Mutating a nanobody against a bacterial ABM domain protein

The target is a bacterial ABM domain-containing protein. Its binding site combines exposed strands with an adjoining loop and a helical surface. All structures and effects described here come from prediction rather than measurement, and real binding may differ.

Target sequence: MVTKGLYVAFEAKPGLEGAVADFLKAGLSIVNKERDTTAWFALEMGPAKFGIFDVFEKEDGRDFHLNGDLAKLLFSRADELFSSPPVVQKLDVIASKLP

Starting nanobody: QVQLQESGGGLVQAGGSLRLSCAASGNISNILIVGWYRQAPGKERELVASIDMRPLTGYADSVKGRFTISRDNAKNTVYLQMNSLKPEDTAVYYCAASTLMRIFDPRLPEEDVAYWGQGTQVTVSS

Predicted structure:
Amino acid sequence: MVTKGLYVAFEAKPGLEGAVADFLKAGLSIVNKERDTTAWFALEMGPAKFGIFDVFEKEDGRDFHLNGDLAKLLFSRADELFSSPPVVQKLDVIASKLP
Amino acid sequence: QVQLQESGGGLVQAGGSLRLSCAASGNISNILIVGWYRQAPGKERELVASIDMRPLTGYADSVKGRFTISRDNAKNTVYLQMNSLKPEDTAVYYCAASTLMRIFDPRLPEEDVAYWGQGTQVTVSS
Repeated sequence: MVTKGLYVAFEAKPGLEGAVADFLKAGLSIVNKERDTTAWFALEMGPAKFGIFDVFEKEDGRDFHLNGDLAKLLFSRADELFSSPPVVQKLDVIASKLP
Repeated sequence: QVQLQESGGGLVQAGGSLRLSCAASGNISNILIVGWYRQAPGKERELVASIDMRPLTGYADSVKGRFTISRDNAKNTVYLQMNSLKPEDTAVYYCAASTLMRIFDPRLPEEDVAYWGQGTQVTVSS
């Protein structure tokens, strides 16, 4: 049962929307190696607006993901790809339905 | 719920030092950034210092080089070491915490604050 969530929001620089989408799609192979990341969603949320929403059973898995290889790669490319600093929010999951 | 308890305020002569503590309790696993705000009489509340989970720190220009923010994760406590205090530092100091942070930007805007302490008075006499 998932109890913890993480939401990351960011905006692509003008003209880099496709590069951001491609980066997020490529990130799936990294996330698939994370045993404790129960579900992970890369999202388009409007013009140039993107997000990642993911859920975890425990805070340890969330902290592992937040300090993991995908997060490091995202942050290392932030000045290249994003028009402003990414925003990260930690969440409690109060209700969920998963397959 | 999260509770933030400040301590360490008081009266000190100019040039002196104080250390403020902010102890966090309750469901604190979602906190990403902690900061200190202050409000002097007749002035707007201002961010003084902040520290995120990585840690990255930020300081107001008026306190840079004199104040140091730090944390002790084992005690769930954030400290503000205030050296070379000036009468202009007189204010109520508030601990503030958020479940939201901006990557590479240690600022803690007031609209992002989820939890406030009750405040501790710091008075610097000339």

Numbering is sequential along each chain and follows no antibody scheme. The nanobody's CDR3 pairs backbone to backbone with target Pro86, Val88 and Lys90, and reaches Phe75 on a target helix. CDR1 meets target Lys4, Arg62 and Asp92, while CDR2 touches target Leu66. Every mutation is in the nanobody, and each variant is compared with the parent sequence, the best design up to that point.

1. S29N, L32Q and M53A alter CDR1 and CDR2. Ser29 hydrogen bonds to target Lys4, Arg62 and Lys90, Leu32 lies against target Val88, Gln89 and Lys90, and Met53 touches target Leu66. The variant is predicted to bind much worse. Gln32 finds the backbone of target Val88, but Ala53 loses contact and Asn29 only rests against target Glu59. Losing the serine's hydrogen bonds is a plausible cause.

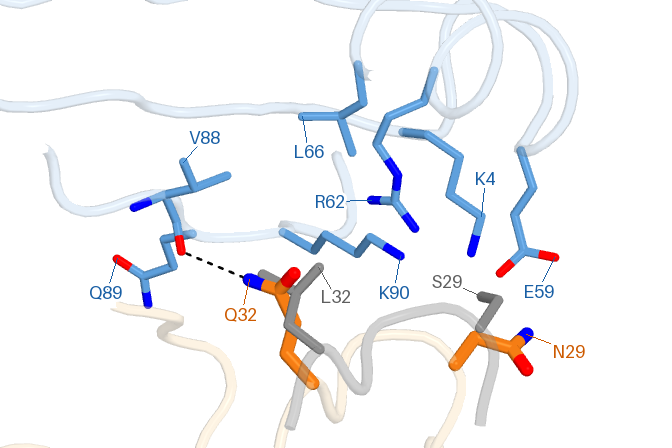
S29N and L32Q near target Lys4, Arg62 and Lys90, with old side chains in gray, new ones in orange and target residues in blue. These views use one predicted model apiece and draw its polar contacts as dashes; the text goes by what most predictions agree on, which may be fewer bonds.

2. L100Q and R102I change CDR3, where Leu100 covers target Val87 and Gln89 and Arg102 grazes target Pro85 through Val87. Predicted binding is worse. Gln100 keeps the leucine's partners and Ile102 settles on target Pro85, but nanobody Ile103 leaves target Phe75. That lost hydrophobic contact may outweigh the new one.

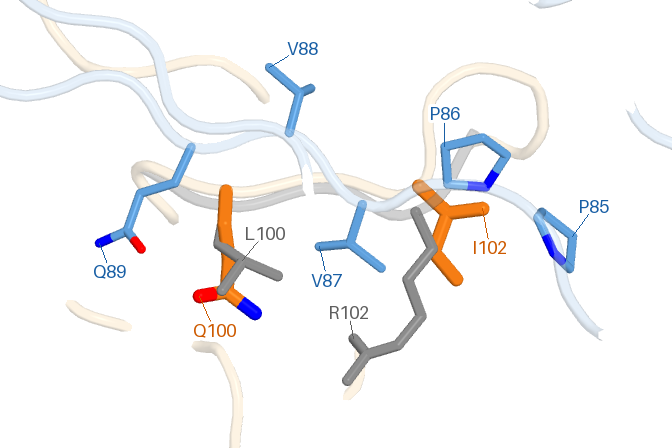
L100Q and R102I beside target Pro85, Val87 and Gln89.

3. L32N and L100R replace two leucines that lie along the target strand between Val87 and Lys90. This variant is also predicted to bind worse. Asn32 touches only target Lys90, and Arg100 only target Gln89. Nanobody Thr99 gains hydrogen bonds to target Gln89, while Ser29 loses its bond to target Lys90. Later variants tolerate similar losses of packing, so the cause is unclear.

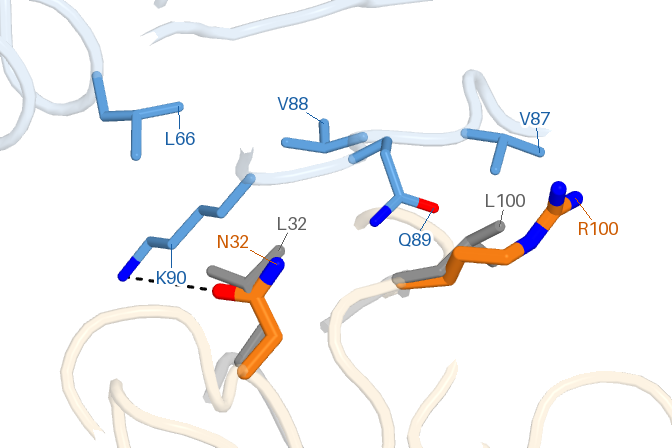
L32N and L100R along target Val87 to Lys90.

4. R54K shortens a CDR2 residue that skims target Phe75, and D105L removes a CDR3 charge resting on target Pro85. The variant is predicted to bind about as well as the parent sequence, which stays in place. Lys54 has no stable partner, Leu105 still touches target Pro85, and nanobody Ser29 gains a hydrogen bond to target Glu59. The charge at 105 appears dispensable.

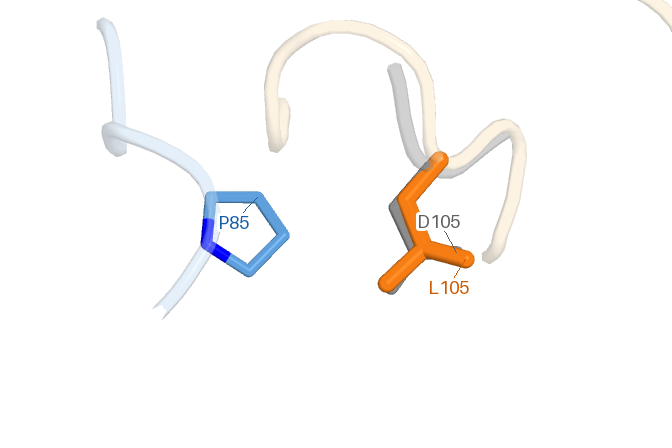
D105L next to target Pro85.

5. N30R and F104L act at opposite ends of the interface. Asn30 hydrogen bonds to target Arg62 and Asp92 and fits against target Lys90 and Leu91, while Phe104 leans on target Phe75. Predicted binding is far worse, and the model cannot place the nanobody reliably. A long, positive arginine probably fits poorly among the target's basic residues here, although F104L may contribute.

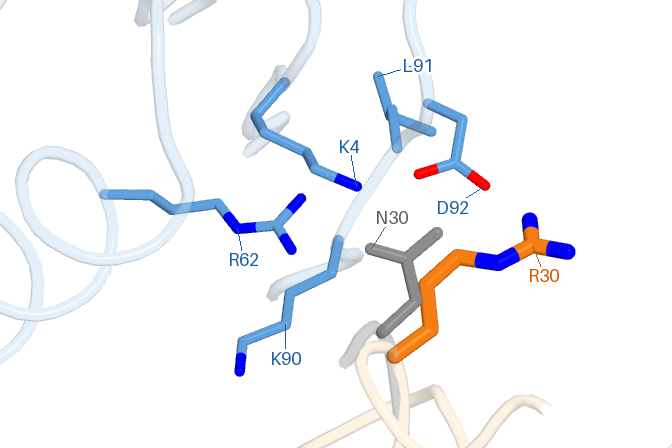
N30R among target Lys4, Arg62, Lys90 and Asp92.

6. L32Y enlarges the leucine over target Val88 to Lys90. I103T alters a residue that packs against target Phe75, Pro86 and Val88 and shares a backbone hydrogen bond with that proline. The pair is predicted to bind much worse, with no dependable binding orientation. Tyrosine may crowd the strand, and threonine brings a hydroxyl into a nonpolar patch, so either could be responsible.

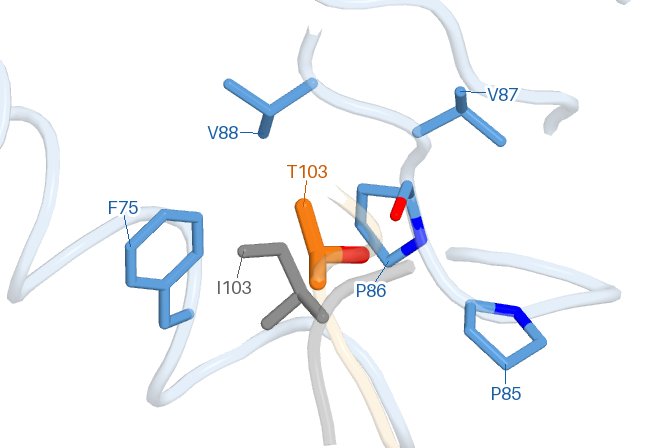
I103T near target Phe75, Pro86 and Val88, with the variant laid onto the parent's pose.

7. N27K replaces a CDR1 hydrogen bond partner of target Asp92, and L100I reshapes the side chain over target Val87 and Gln89. Predicted binding is essentially unchanged, so neither mutation is kept. Lys27 forms a salt bridge with target Asp92, and Ile100 retains only target Gln89. An exposed salt bridge competes with water and may offer little over the bond it replaces.

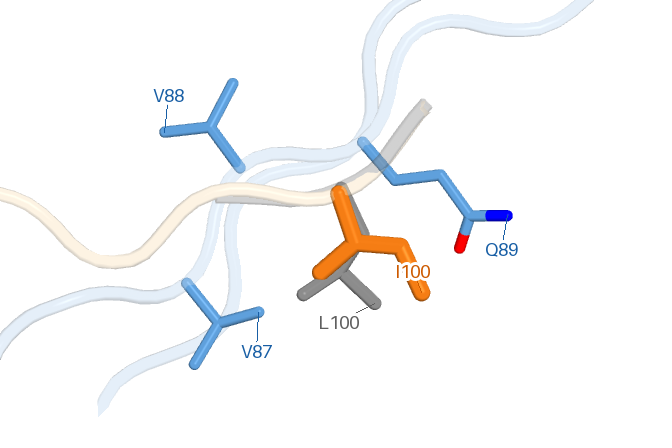
L100I beside target Val87, Val88 and Gln89.

8. I103G removes the side chain lying against target Phe75, Pro86 and Val88, and D105E lengthens the acid on target Pro85. The variant is predicted to bind worse. Gly103 preserves the backbone bond to target Pro86 but none of the packing, and Glu105 has no lasting contact. Backbone pairing alone seems unable to replace a buried hydrocarbon side chain.

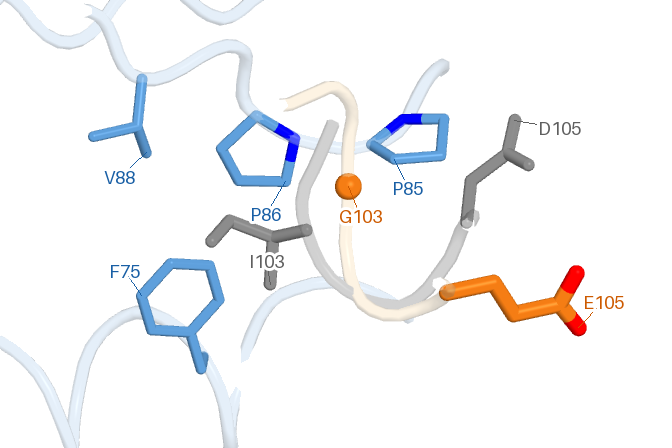
I103G and D105E near target Phe75, Pro85, Pro86 and Val88.

9. L32D puts an acid where leucine meets target Val88 to Lys90, and L56R changes a CDR2 residue with no regular partner. Predicted binding stays about level, and the parent sequence is retained. Asp32 forms a salt bridge with target Lys90, while Arg56 stays clear of the target. CDR3 gains contacts, but nanobody Met53 leaves target Leu66 and Ile103 loses its backbone bond. These gains and losses may cancel.

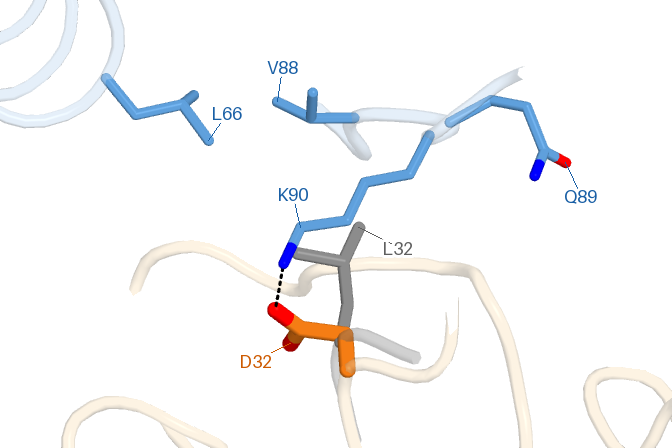
L32D beside target Val88, Gln89 and Lys90.

10. R102S and I103V shrink neighbouring CDR3 residues, the arginine brushing target Pro85 through Val87 and the isoleucine contacting target Phe75, Pro86 and Val88. The result is predicted to bind far worse. Ser102 makes little contact, Val103 no longer reaches target Val88, and nanobody Phe104 shifts from target Phe75 toward Ala78, Asp79 and Pro85. The loop seems to reseat, though the two mutations cannot be separated.

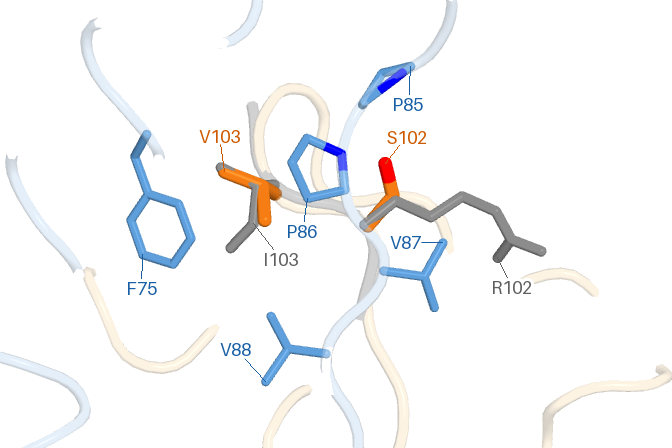
I103V and R102S near target Phe75 and Pro85 to Val88.

11. M53I and R54Y change CDR2, where Met53 rests on target Leu66 and Arg54 only grazes target Phe75. The variant is predicted to bind better and becomes the parent sequence. Ile53 lightly touches target Leu66, and Tyr54 skims target Leu66, Asn67 and Phe75. Such faint contacts do not explain the gain, though an uncharged ring may suit this largely hydrophobic surface.

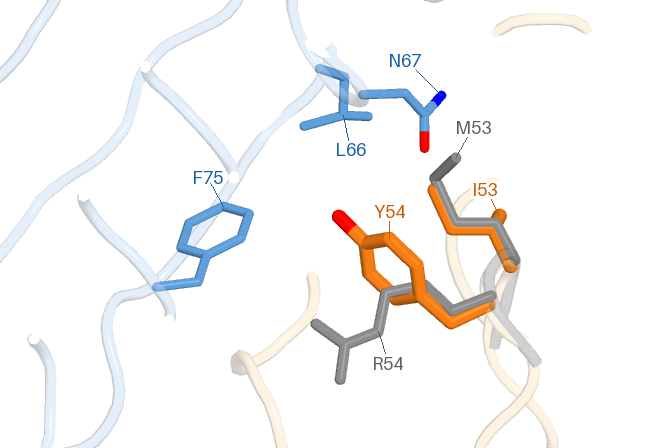
R54Y and M53I facing target Leu66, Asn67 and Phe75.

12. L32A trims the leucine over target Val88 to Lys90, and M101F changes a CDR3 residue that pairs with the backbone of target Val88. Predicted binding is better again, and both mutations are carried forward. Ala32 touches only target Lys90, while Phe101 keeps the pairing and adds packing on target Val88. Nanobody Tyr54 now hydrogen bonds to the backbone of target Leu66. The ring may take over surface that the leucine vacates.

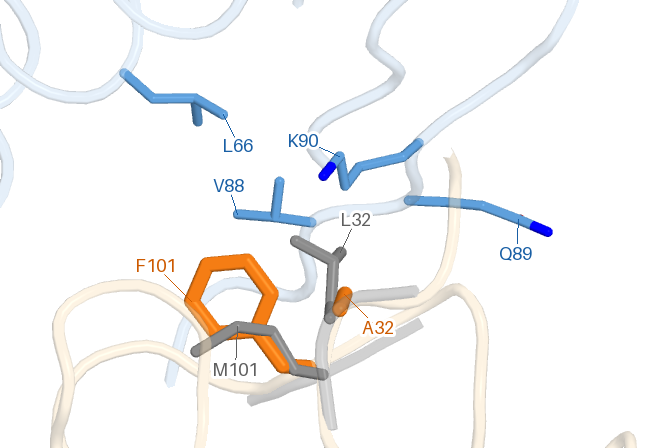
M101F and L32A near target Leu66, Val88 and Lys90.

13. N30W replaces the asparagine bridging target Arg62 and Asp92. Y54M replaces the tyrosine that bonds to target Leu66 and now packs against target Phe75. The variant is predicted to bind much worse, and its placement is uncertain. Tryptophan is probably too bulky for the polar niche, and methionine lacks the tyrosine's hydroxyl, so both may contribute.

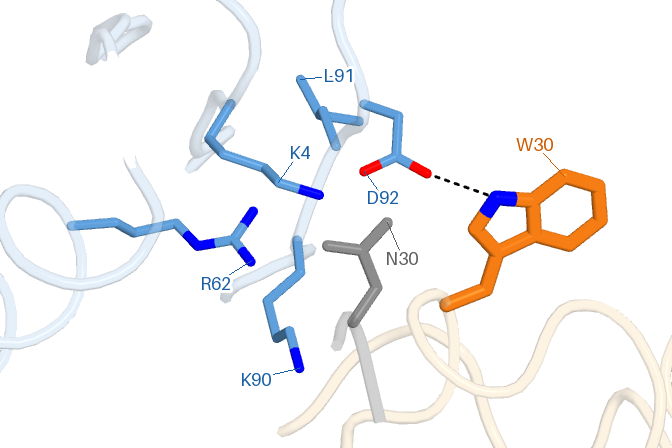
N30W among target Lys4, Arg62, Lys90 and Asp92.

14. S29Y and A32H introduce rings into CDR1. Ser29 bonds to target Lys4, Arg62 and Lys90 and touches target Glu59, while Ala32 sits against target Lys90. Predicted binding is far worse, with no trustworthy arrangement of the complex. Together with variants 1 and 6, this suggests that CDR1 has little room for larger side chains at these positions.

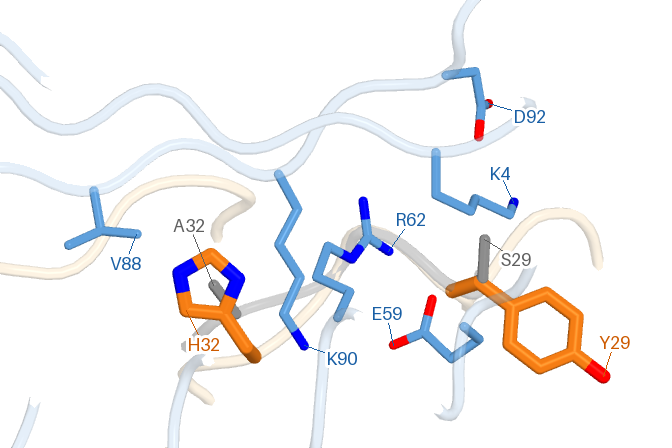
S29Y and A32H near target Lys4, Glu59, Arg62 and Lys90.

15. N30D charges the residue bonded to target Arg62 and Asp92, and D105E extends the acid on target Pro85. This pair is predicted to bind worse. Glu105 keeps its contact. Asp30 forms salt bridges with target Lys4 and Arg62, but also lies close to the negative target Asp92. Repulsion may offset the bridges, whereas a neutral amide can serve both charges.

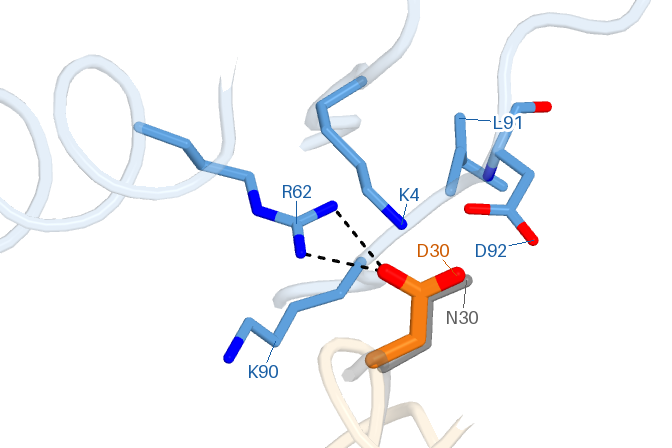
N30D among target Lys4, Arg62 and Asp92.

16. R102L replaces the arginine loosely touching target Pro85 through Val87, and I103Q replaces the isoleucine on target Phe75, Pro86 and Val88. The variant is predicted to bind much worse. Leu102 packs against target Val87. Gln103 holds the backbone bond and its other partners but loses target Phe75. A polar amide is likely a poor match for this hydrophobic patch.

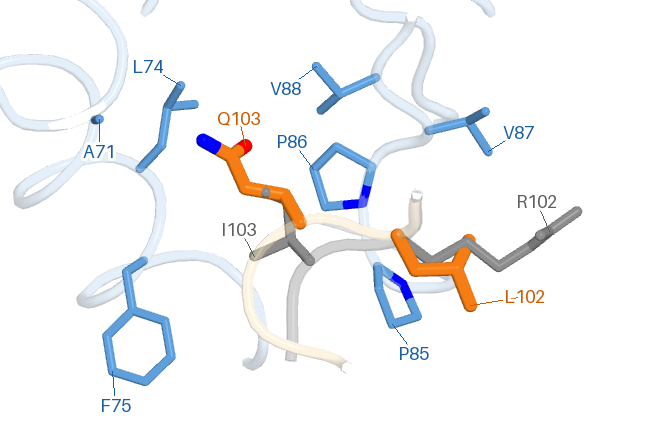
I103Q and R102L near target Phe75, Pro86, Val87 and Val88.

17. N30L removes the amide linking target Arg62 and Asp92, and I103E puts a charge where isoleucine meets target Phe75, Pro86 and Val88. Predicted binding is again far worse. Leu30 touches target Leu91 and Asp92 without hydrogen bonding. Glu103 loses target Phe75, and nanobody Tyr54 leaves both target Leu66 and Phe75. Each new side chain appears chemically mismatched to its surroundings.

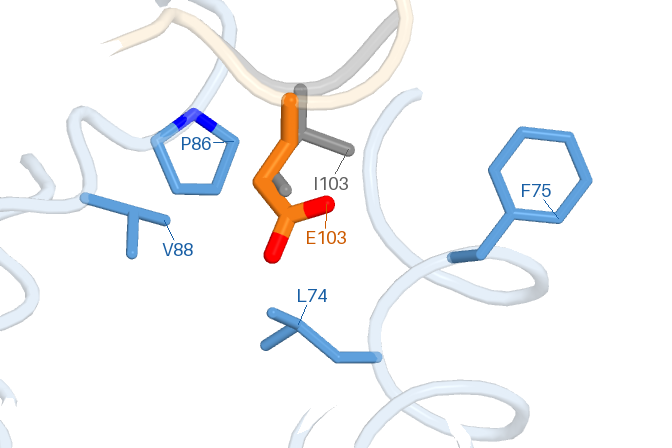
I103E near target Leu74, Phe75, Pro86 and Val88.

18. T99N, L100T and F104G all lie in CDR3. Thr99 bonds to target Gln89 and the backbone of target Lys90, Leu100 covers target Val87 and Gln89, and Phe104 contacts target Phe75. The variant is predicted to bind better and becomes the parent sequence. Asn99 trades the Gln89 bond for another to the Lys90 backbone, Thr100 touches target Gln89, and Gly104 hardly reaches target Phe75. The added backbone bond and threonine's preference for strands may steady the pairing, but no mutation is tested alone.

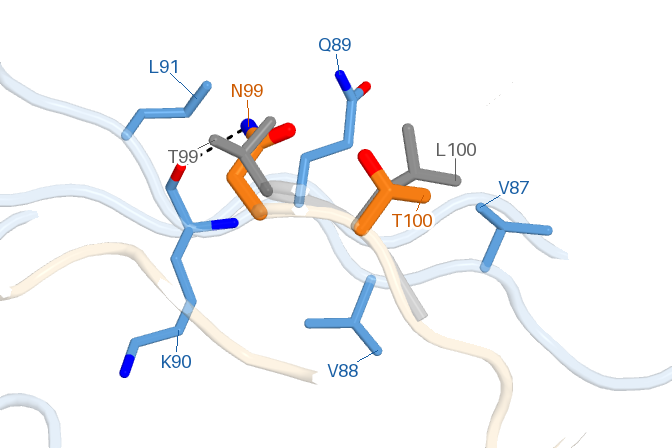
T99N and L100T along target Val87 to Leu91.

19. I31F, R102Q and I103L are combined. In CDR1, Ile31 bonds through its backbone to target Lys90. Arg102 skims target Pro85 through Val87, and Ile103 contacts target Phe75, Pro86 and Val88. The variant is predicted to bind worse and is dropped. Phe31 and Gln102 reproduce the old contacts, while Leu103 gains target Leu74 but loses target Val88. Shape may therefore matter at 103 as well as hydrophobicity.

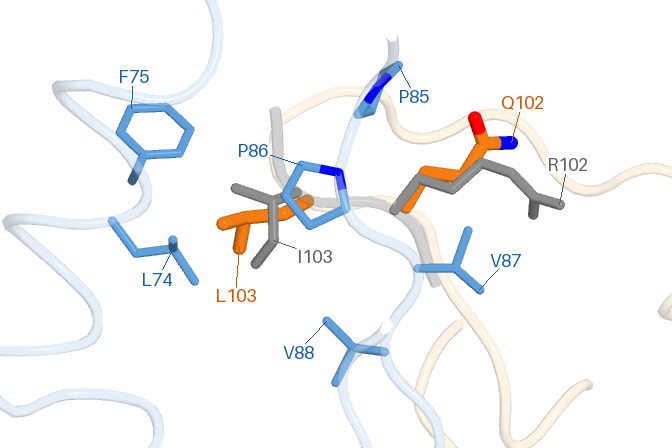
I103L and R102Q near target Leu74, Phe75, Pro86 and Val88.

The best design is variant 18, which carries L32A, M53I, R54Y, T99N, L100T, M101F and F104G. It has a confidently modelled interface and is predicted to bind far better than the starting nanobody.

Final sequence: QVQLQESGGGLVQAGGSLRLSCAASGNISNIAIVGWYRQAPGKERELVASIDIYPLTGYADSVKGRFTISRDNAKNTVYLQMNSLKPEDTAVYYCAASNTFRIGDPRLPEEDVAYWGQGTQVTVSS

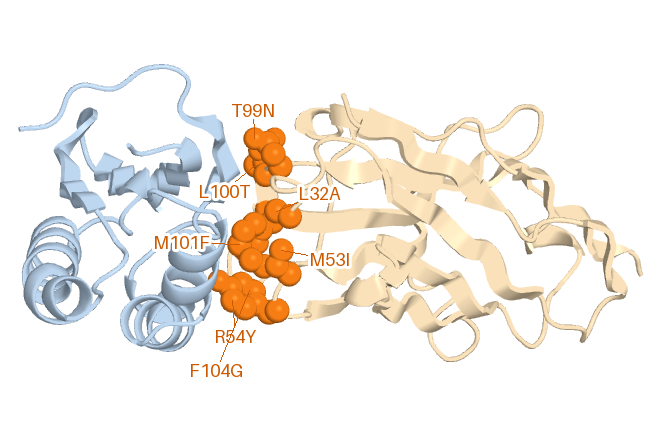
The final complex, with the target in pale blue, the nanobody in pale orange and side chains that differ from the start as orange spheres.

The predictions favor a binder that pairs its backbone with target Pro86, Val88 and Lys90, here through nanobody positions 103, 101 and 99. Isoleucine is preferred at 103, where it spans target Phe75 and Val88. Every variant with a smaller, polar, charged or differently branched residue there is predicted to bind worse, though each carries another mutation. Arg102 is worth keeping as a precaution, since its replacements appear only in those or other weaker-ranked variants.

At the charged patch of target Lys4, Arg62 and Asp92, the predictions favor small, neutral hydrogen bonding residues, namely nanobody Ser29 and Asn30. Bulk at either position, or charge or hydrocarbon at 30, is best avoided, as are rings at 32.

The remaining preferences come from mutations made in groups: Ala32 with Phe101 over the target strand, Ile53 with Tyr54 against target Leu66 and Phe75, and Asn99 with Thr100 and Gly104 in CDR3. No variant that adds a salt bridge improves predicted binding, so close packing and well-placed hydrogen bonds look more useful here than extra charge.